Interviewer: The target is a thioesterase domain-containing protein from Pseudovibrio: MDVKVMSGLEFLKAMQKAGNRPPMAETMNVDIDCIEDGLVRFKCIPTNDHLNPGGTVHGGYAATALDSVLSLAVQTKLKDAFSFRGTSELNVKFIRPIKVGQVLYAEGRVVSMTRQTGISAGEILDEDGKIFAYASGTVMIKPES

The starting design is a 74-residue minibinder: DDDDEEEAALKELVAKAKGMDAEELMRLAFRVARLADKDPNYPLQMALYALEIQLAEKDPEKFREYLRRRRRRR

Modelled complex:
């Protein structure tokens, strides 16, 4: 078969260049800030739509942003973008409350790749480097020969 | 394995799409989008993204039209 396939890194960079924002990124008001081999970072600006009943940004916002960058960091390691499967485990520590309008950066980095998984970790920081959340996770992949 | 066969067929479709003009490519992207909306799976979603990237590269104006029409259908 003479079919060329994009690597996961090539795919993510092409998505960024095309400006095709996935629906979840639109819903969460996040944008790609950086894509590198083994590292993805989002710029995140929460809105009123992300509030919990207590008036701070819902923990689920942080969890969603971290799930995204941890899994996409693994995507960048794949020779074939089609080998991505998805998160099987996400562990989040909520450290500081997040407020509407904050400029935050969620960054995920690959810790280790095996035949069937990628292990990644990351955090959400503000512009001053203050930590708001930390996560680790396991991302399932199709084995690559 | 059914997933491997579907994935291979989708990769073949994406490869053949490179030869299509922008109008044909946009129609194909809409067709794949409808399938992905009805019965989502990762190979199908990946194929859709690949077609959308090709459309954006071939004709940015048609790609913007495609996106506007996708949003209106929602």
């Amino acid at each position: 078969m003479d079919v060329k396939v994009m690597s996961g890194l090539e795919f993510l960079k092409a998505m960024q260049k095309a400006g095709n924002r996935p629906p979840m990124a639109e819903t969460m008001n996040v944008d790609i800030d950086c894509i590198e081999d083994g590292l993805v970072r989002f710029k995140c600006i929460p809105t009123n739509d992300h509030l919990n009943p207590g008036g701070t940004v819902h923990g689920g916002y942080a969890a969603t942003a971290l799930d995204s960058v941890l899994s996409l960091a693994v995507q960048t390691k794949l020779k074939d973008a089609f080998s991505f499967r998805g998160t099987s485990e996400l562990n989040v520590k909520f450290i500081r409350p997040i407020k509407v309008g904050q400029v935050l950066y969620a960054e995920g980095r690959v810790v280790s790749m095996t035949r069937q998984t990628g292990i990644s970790a990351g955090e959400i920081l503000d512009e001053d480097g203050k930590i708001f959340a930390y996560a680790s996770g396991t991302v399932m992949i199709k084995p690559e020969s | 394995d059914d997933d491997d066969e579907e994935e291979a067929a989708l990769k073949e479709l994406v490869a053949k799409a490179k030869g299509m003009d922008a109008e044909e490519l946009m129609r194909l992207a809409f067709r794949v989008a409808r399938l992905a909306d009805k019965d989502p799976n990762y190979p199908l979603q990946m194929a859709l993204y690949a077609l959308e990237i090709q459309l954006a590269e071939k004709d940015p104006e048609k790609f913007r039209e495609y996106l506007r029409r996708r949003r209106r259908r929602r």

How does it sit?

Designer: None of these binders has been made or assayed, so structures and outcomes alike are predictions. Binder helix 3 lays M46, Y49 and I53 across a hydrophobic patch around target F11 and M15, while its Y42 meets target F84 and its E52 hydrogen-bonds to target N20. Helix 1 covers target F82 and forms salt bridges nearby.

Interviewer: What does E24Q do?

Designer: Predicted affinity holds steady. Neither side chain at this helix 2 position keeps contact with the target, and the starting design remains the baseline.

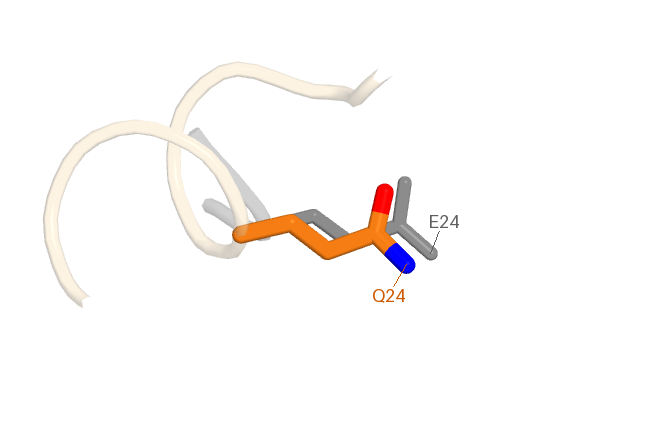
E24Q has no target residue near enough to draw; close-ups show old side chains in gray, new ones in orange and target residues in blue. Each close-up shows one of several predicted models, with close polar atoms joined by dashes; the text goes by what most predictions agree on, which may be fewer bonds.

Interviewer: And E7T?

Designer: Predicted affinity rises, making this the baseline. The helix 1 glutamate pairs with target R85 and K142 but sits near the target's negative D80. Threonine keeps the contact with target F82, while binder D3 takes up those salt bridges and binder D1 also reaches K142. Relief of charge repulsion is a plausible reason.

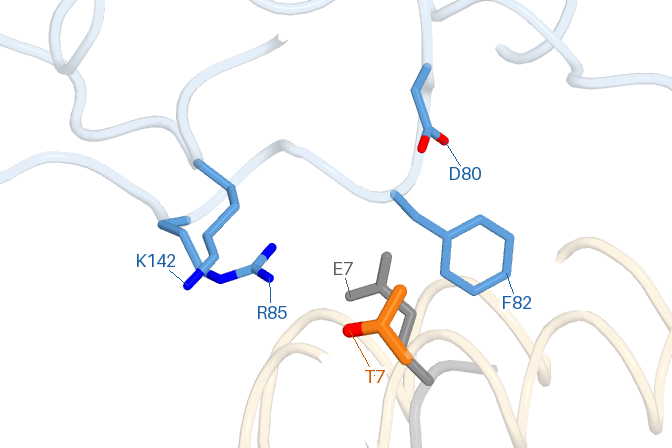
E7T with target D80, F82, R85 and K142.

Interviewer: What about D4P?

Designer: There is little change in predicted affinity, so the baseline stays. Proline removes a helix 1 salt bridge to target K142. Binder D1 and D3 lose theirs too, but binder D2 and Y42 gain bonds to target R85, perhaps compensating.

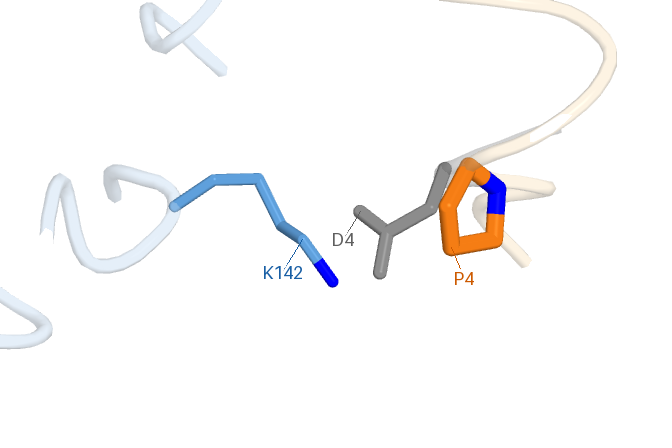
D4P with target K142.

Interviewer: How does A47L/E52R fare?

Designer: Predicted affinity falls sharply. In the baseline, these helix 3 residues touch target F82 and hydrogen-bond to target N20, respectively. The mutant cannot be placed reliably, so crowding by the larger side chains is only a guess, and neither mutation can be singled out.

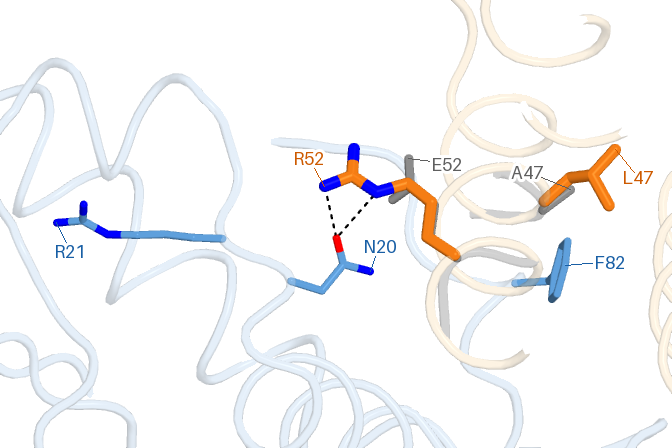
A47L/E52R with target N20, R21 and F82.

Interviewer: And F30V/A50Q?

Designer: With this pair, predicted affinity rises, and both mutations join the baseline. In helix 3, alanine only grazes target M6, whereas the longer glutamine rests against it. Position 30, in helix 2, has no lasting target contact either way. Better packing may explain the gain, but other contacts shift and neither mutation appears alone.

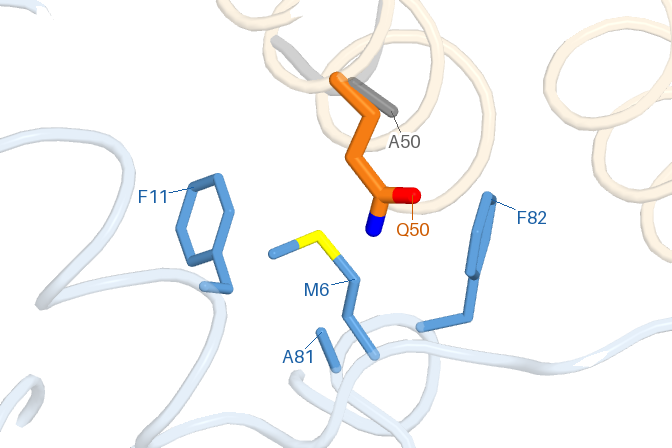
A50Q with target M6, F11, A81 and F82.

Interviewer: What comes of K62L?

Designer: Predicted affinity is about level, and lysine stays. Neither residue engages the target from this helix 4 site. Elsewhere, target K142 trades binder D3 for D4.

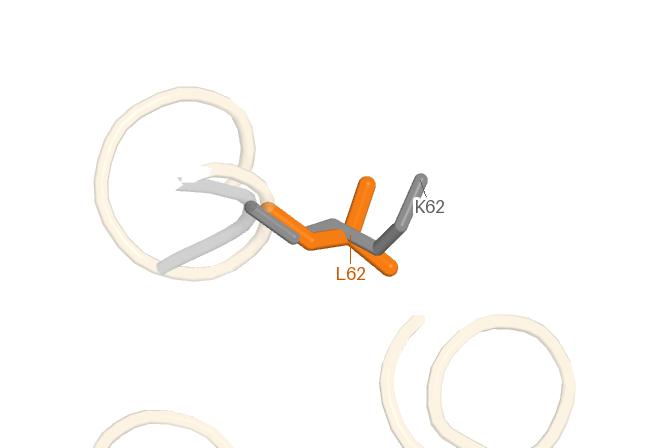
K62L, with no target residue close enough to show.

Interviewer: What about M46W?

Designer: It brings a large fall in predicted affinity. The helix 3 methionine nestles among target F11, A81 and F82, while the tryptophan mutant has no trustworthy bound arrangement. A site that accommodates a slim, flexible chain may lack room for a broad, rigid ring system.

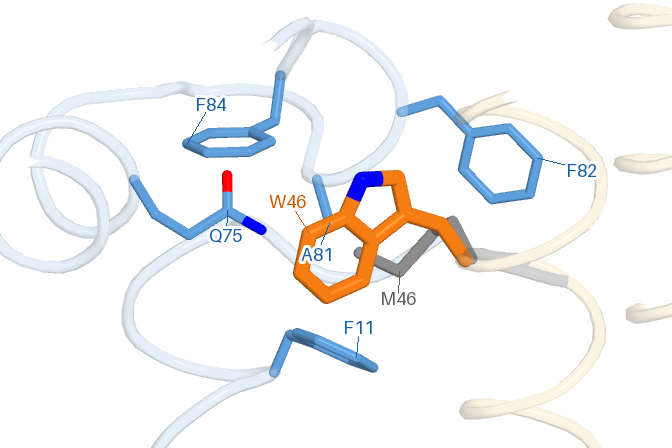
M46W with target F11, Q75, A81, F82 and F84.

Interviewer: And A22P/L51I?

Designer: Predicted affinity hardly moves, so neither is kept. These positions, in helices 2 and 3, make no stable target contact before or after. Binder R71 gains a hydrogen bond to the backbone of target R21, without evident benefit.

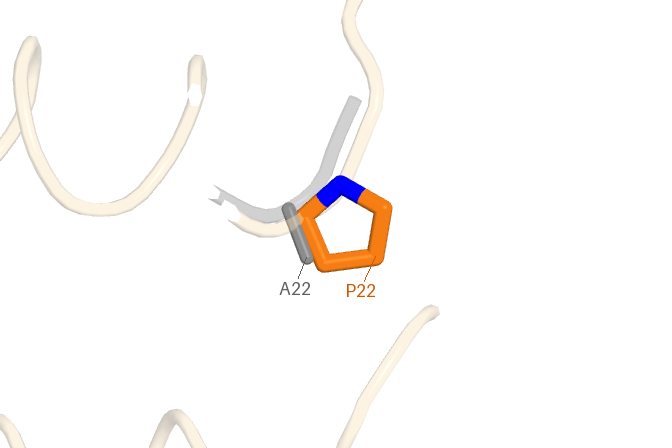
A22P, with no target residue within drawing range.

Interviewer: What does L51I do alone?

Designer: Again, predicted affinity is essentially unchanged, and leucine stays. Although position 51 belongs to the main binding helix, neither isomer holds a target contact.

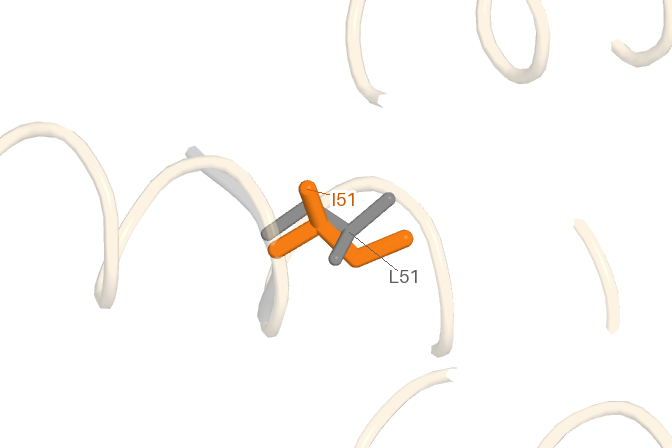
L51I, with no target residue near enough to include.

Interviewer: How about E52D/F63M?

Designer: Predicted affinity falls. Both original residues meet target N20, glutamate through a hydrogen bond and the helix 4 phenylalanine through packing. With the shorter aspartate, the hydrogen bond involves backbone instead, and methionine only brushes N20. A looser hold there could explain the loss, though either mutation might be responsible.

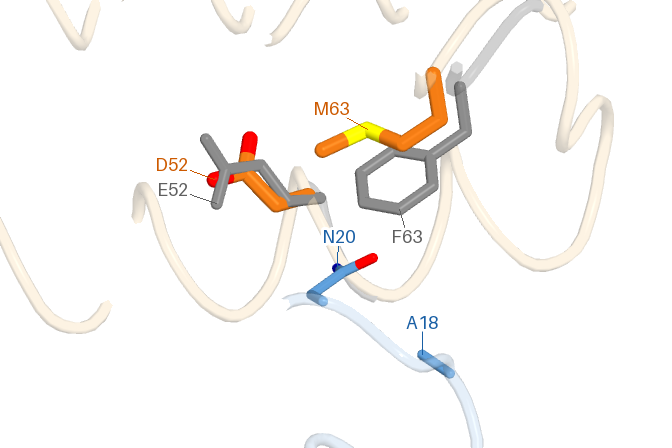
E52D/F63M with target A18 and N20.

Interviewer: And Y42P/M46N?

Designer: Predicted affinity falls steeply. The helix 3 tyrosine lies along target F84, R85 and G86 and bonds to the R85 backbone, whereas proline merely leans on R85. Asparagine keeps methionine's neighbours and adds a hydrogen bond to the backbone of target A81, but puts a polar amide in greasy surroundings. Both changes could be costly.

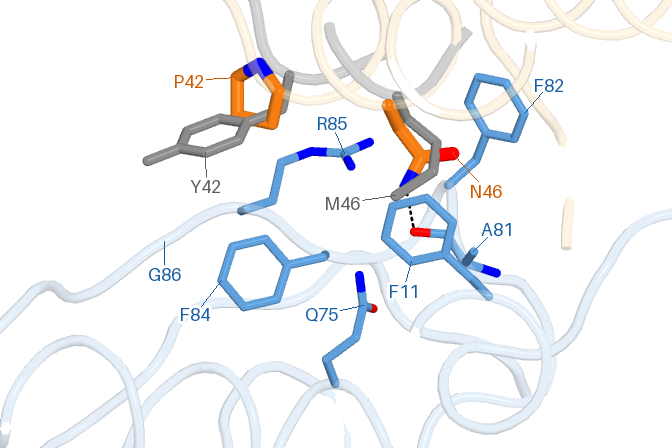
Y42P/M46N with target F11, Q75, A81, F82, F84, R85 and G86.

Interviewer: What happens with L10V/I53V?

Designer: This mutant's predicted affinity falls. In helix 1, V10 meets target F82 more fully than leucine does. In helix 3, the smaller V53 keeps target A14 and M15 but loses F11. Binder Y42 also moves from target R85 and G86 toward Q75, A81 and F82. Lost hydrophobic reach is one possible cause.

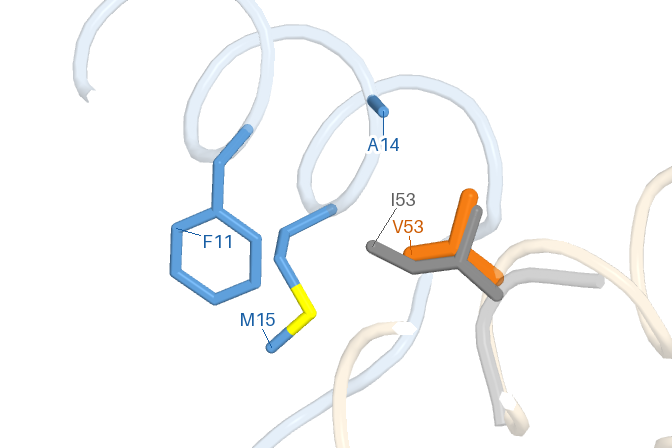
I53V with target F11, A14 and M15.

Interviewer: And D1W?

Designer: Predicted affinity stays much the same, as does the baseline. The terminal aspartate only skims target K142, and tryptophan finds no steady partner. Nearby salt bridges rearrange with no apparent net effect.

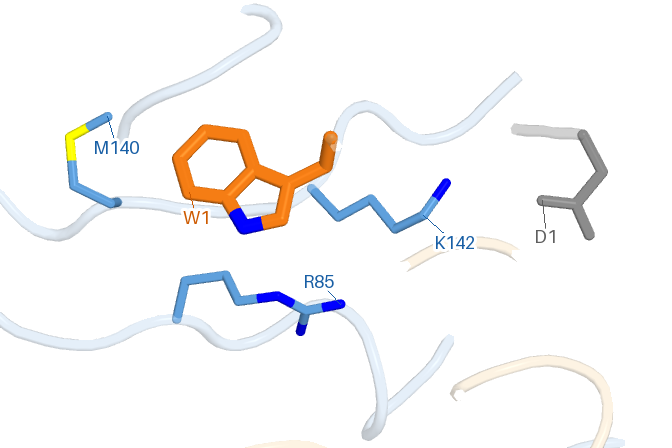
D1W with target R85, M140 and K142, the old binder overlaid on the new pose.

Interviewer: What about M46F/R71T?

Designer: Here predicted affinity falls a long way. Phenylalanine keeps target F11 and F82 but exchanges A81 for F84, while binder Y42, P43 and Q50 lose contacts, suggesting that the ring disturbs the seating of helix 3. Threonine also removes helix 4's salt bridge to target E26, so the blame cannot be divided.

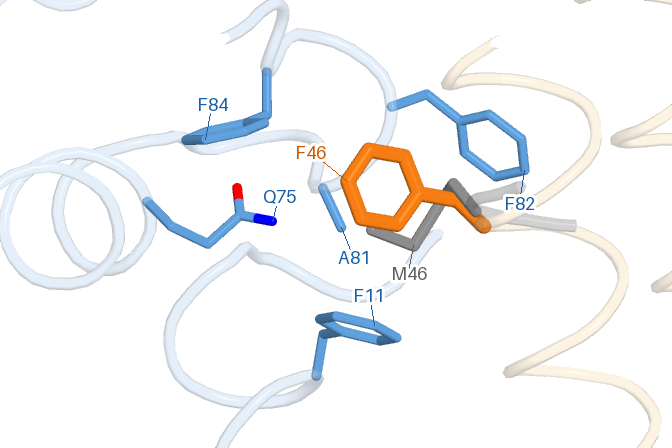
M46F with target F11, Q75, A81, F82 and F84.

Interviewer: How does L67K/R73S fare?

Designer: Predicted affinity rises, and the mutant becomes the baseline. Leucine makes no lasting target contact from helix 4, whereas lysine, long and tipped with an amine, hydrogen-bonds to target N20. Position 73, in the tail, stays unengaged. The new bond is a likely contributor, although the pair is never separated.

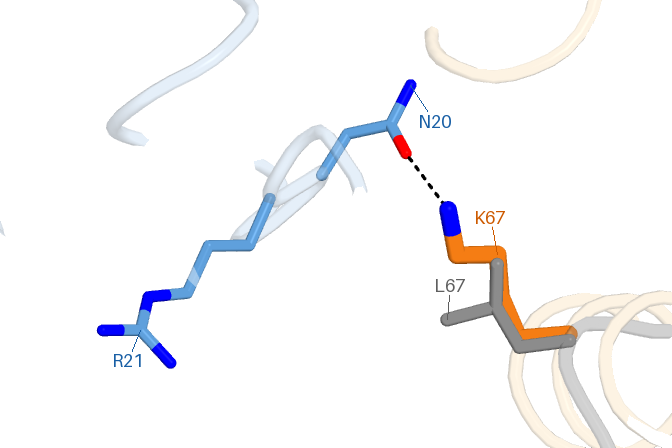
L67K with target N20 and R21.

Interviewer: And F63L?

Designer: Predicted affinity is roughly unchanged, so phenylalanine stays. Its packing against target N20 gives way to glancing contacts with A18 and N20, while binder Y42 regains its bond to the backbone of target R85. The ring seems dispensable.

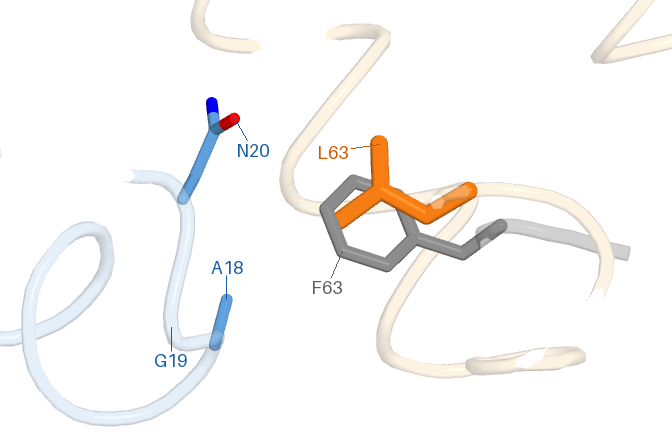
F63L with target A18, G19 and N20.

Interviewer: Which design is best overall?

Designer: The one carrying E7T/F30V/A50Q/L67K/R73S, with a confidently modelled interface and predicted affinity far above the start: DDDDEETAALKELVAKAKGMDAEELMRLAVRVARLADKDPNYPLQMALYQLEIQLAEKDPEKFREYKRRRRRSR

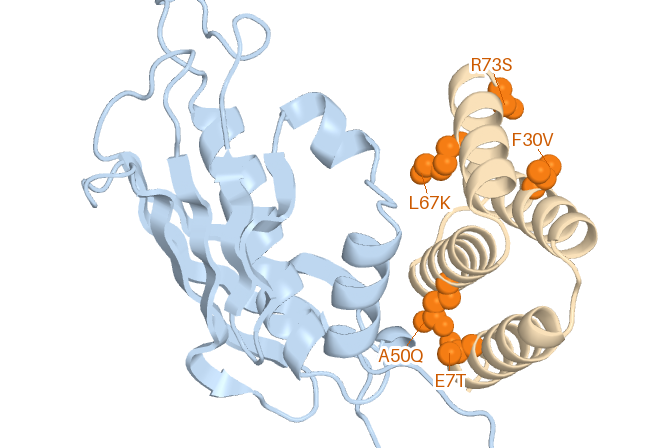
The final complex, with the target pale blue, the binder pale orange and side chains that differ from the start as orange spheres.

Interviewer: What does this target want from a binder?

Designer: The predictions favor a hydrophobic face on helix 3: flexible M46 among target F11, A81 and F82, Y49 and I53 over target F11 and M15, small A47 beside target F82, and aromatic Y42 along target F84 to G86. Binder Q50 extends that face to target M6.

Around it, they favor neutral T7 near target D80, hydrogen bonds from E52 and K67 to target N20, acidic residues facing target R85 and K142, and R71 opposite target E26. Much of this rests on paired mutations. The clearest things to avoid are tryptophan at binder position 46 and glutamate at 7. Less certainly, the predictions discourage other rings or polar groups at 46, proline at 42, bulk at 47, replacing E52 and shortening I53.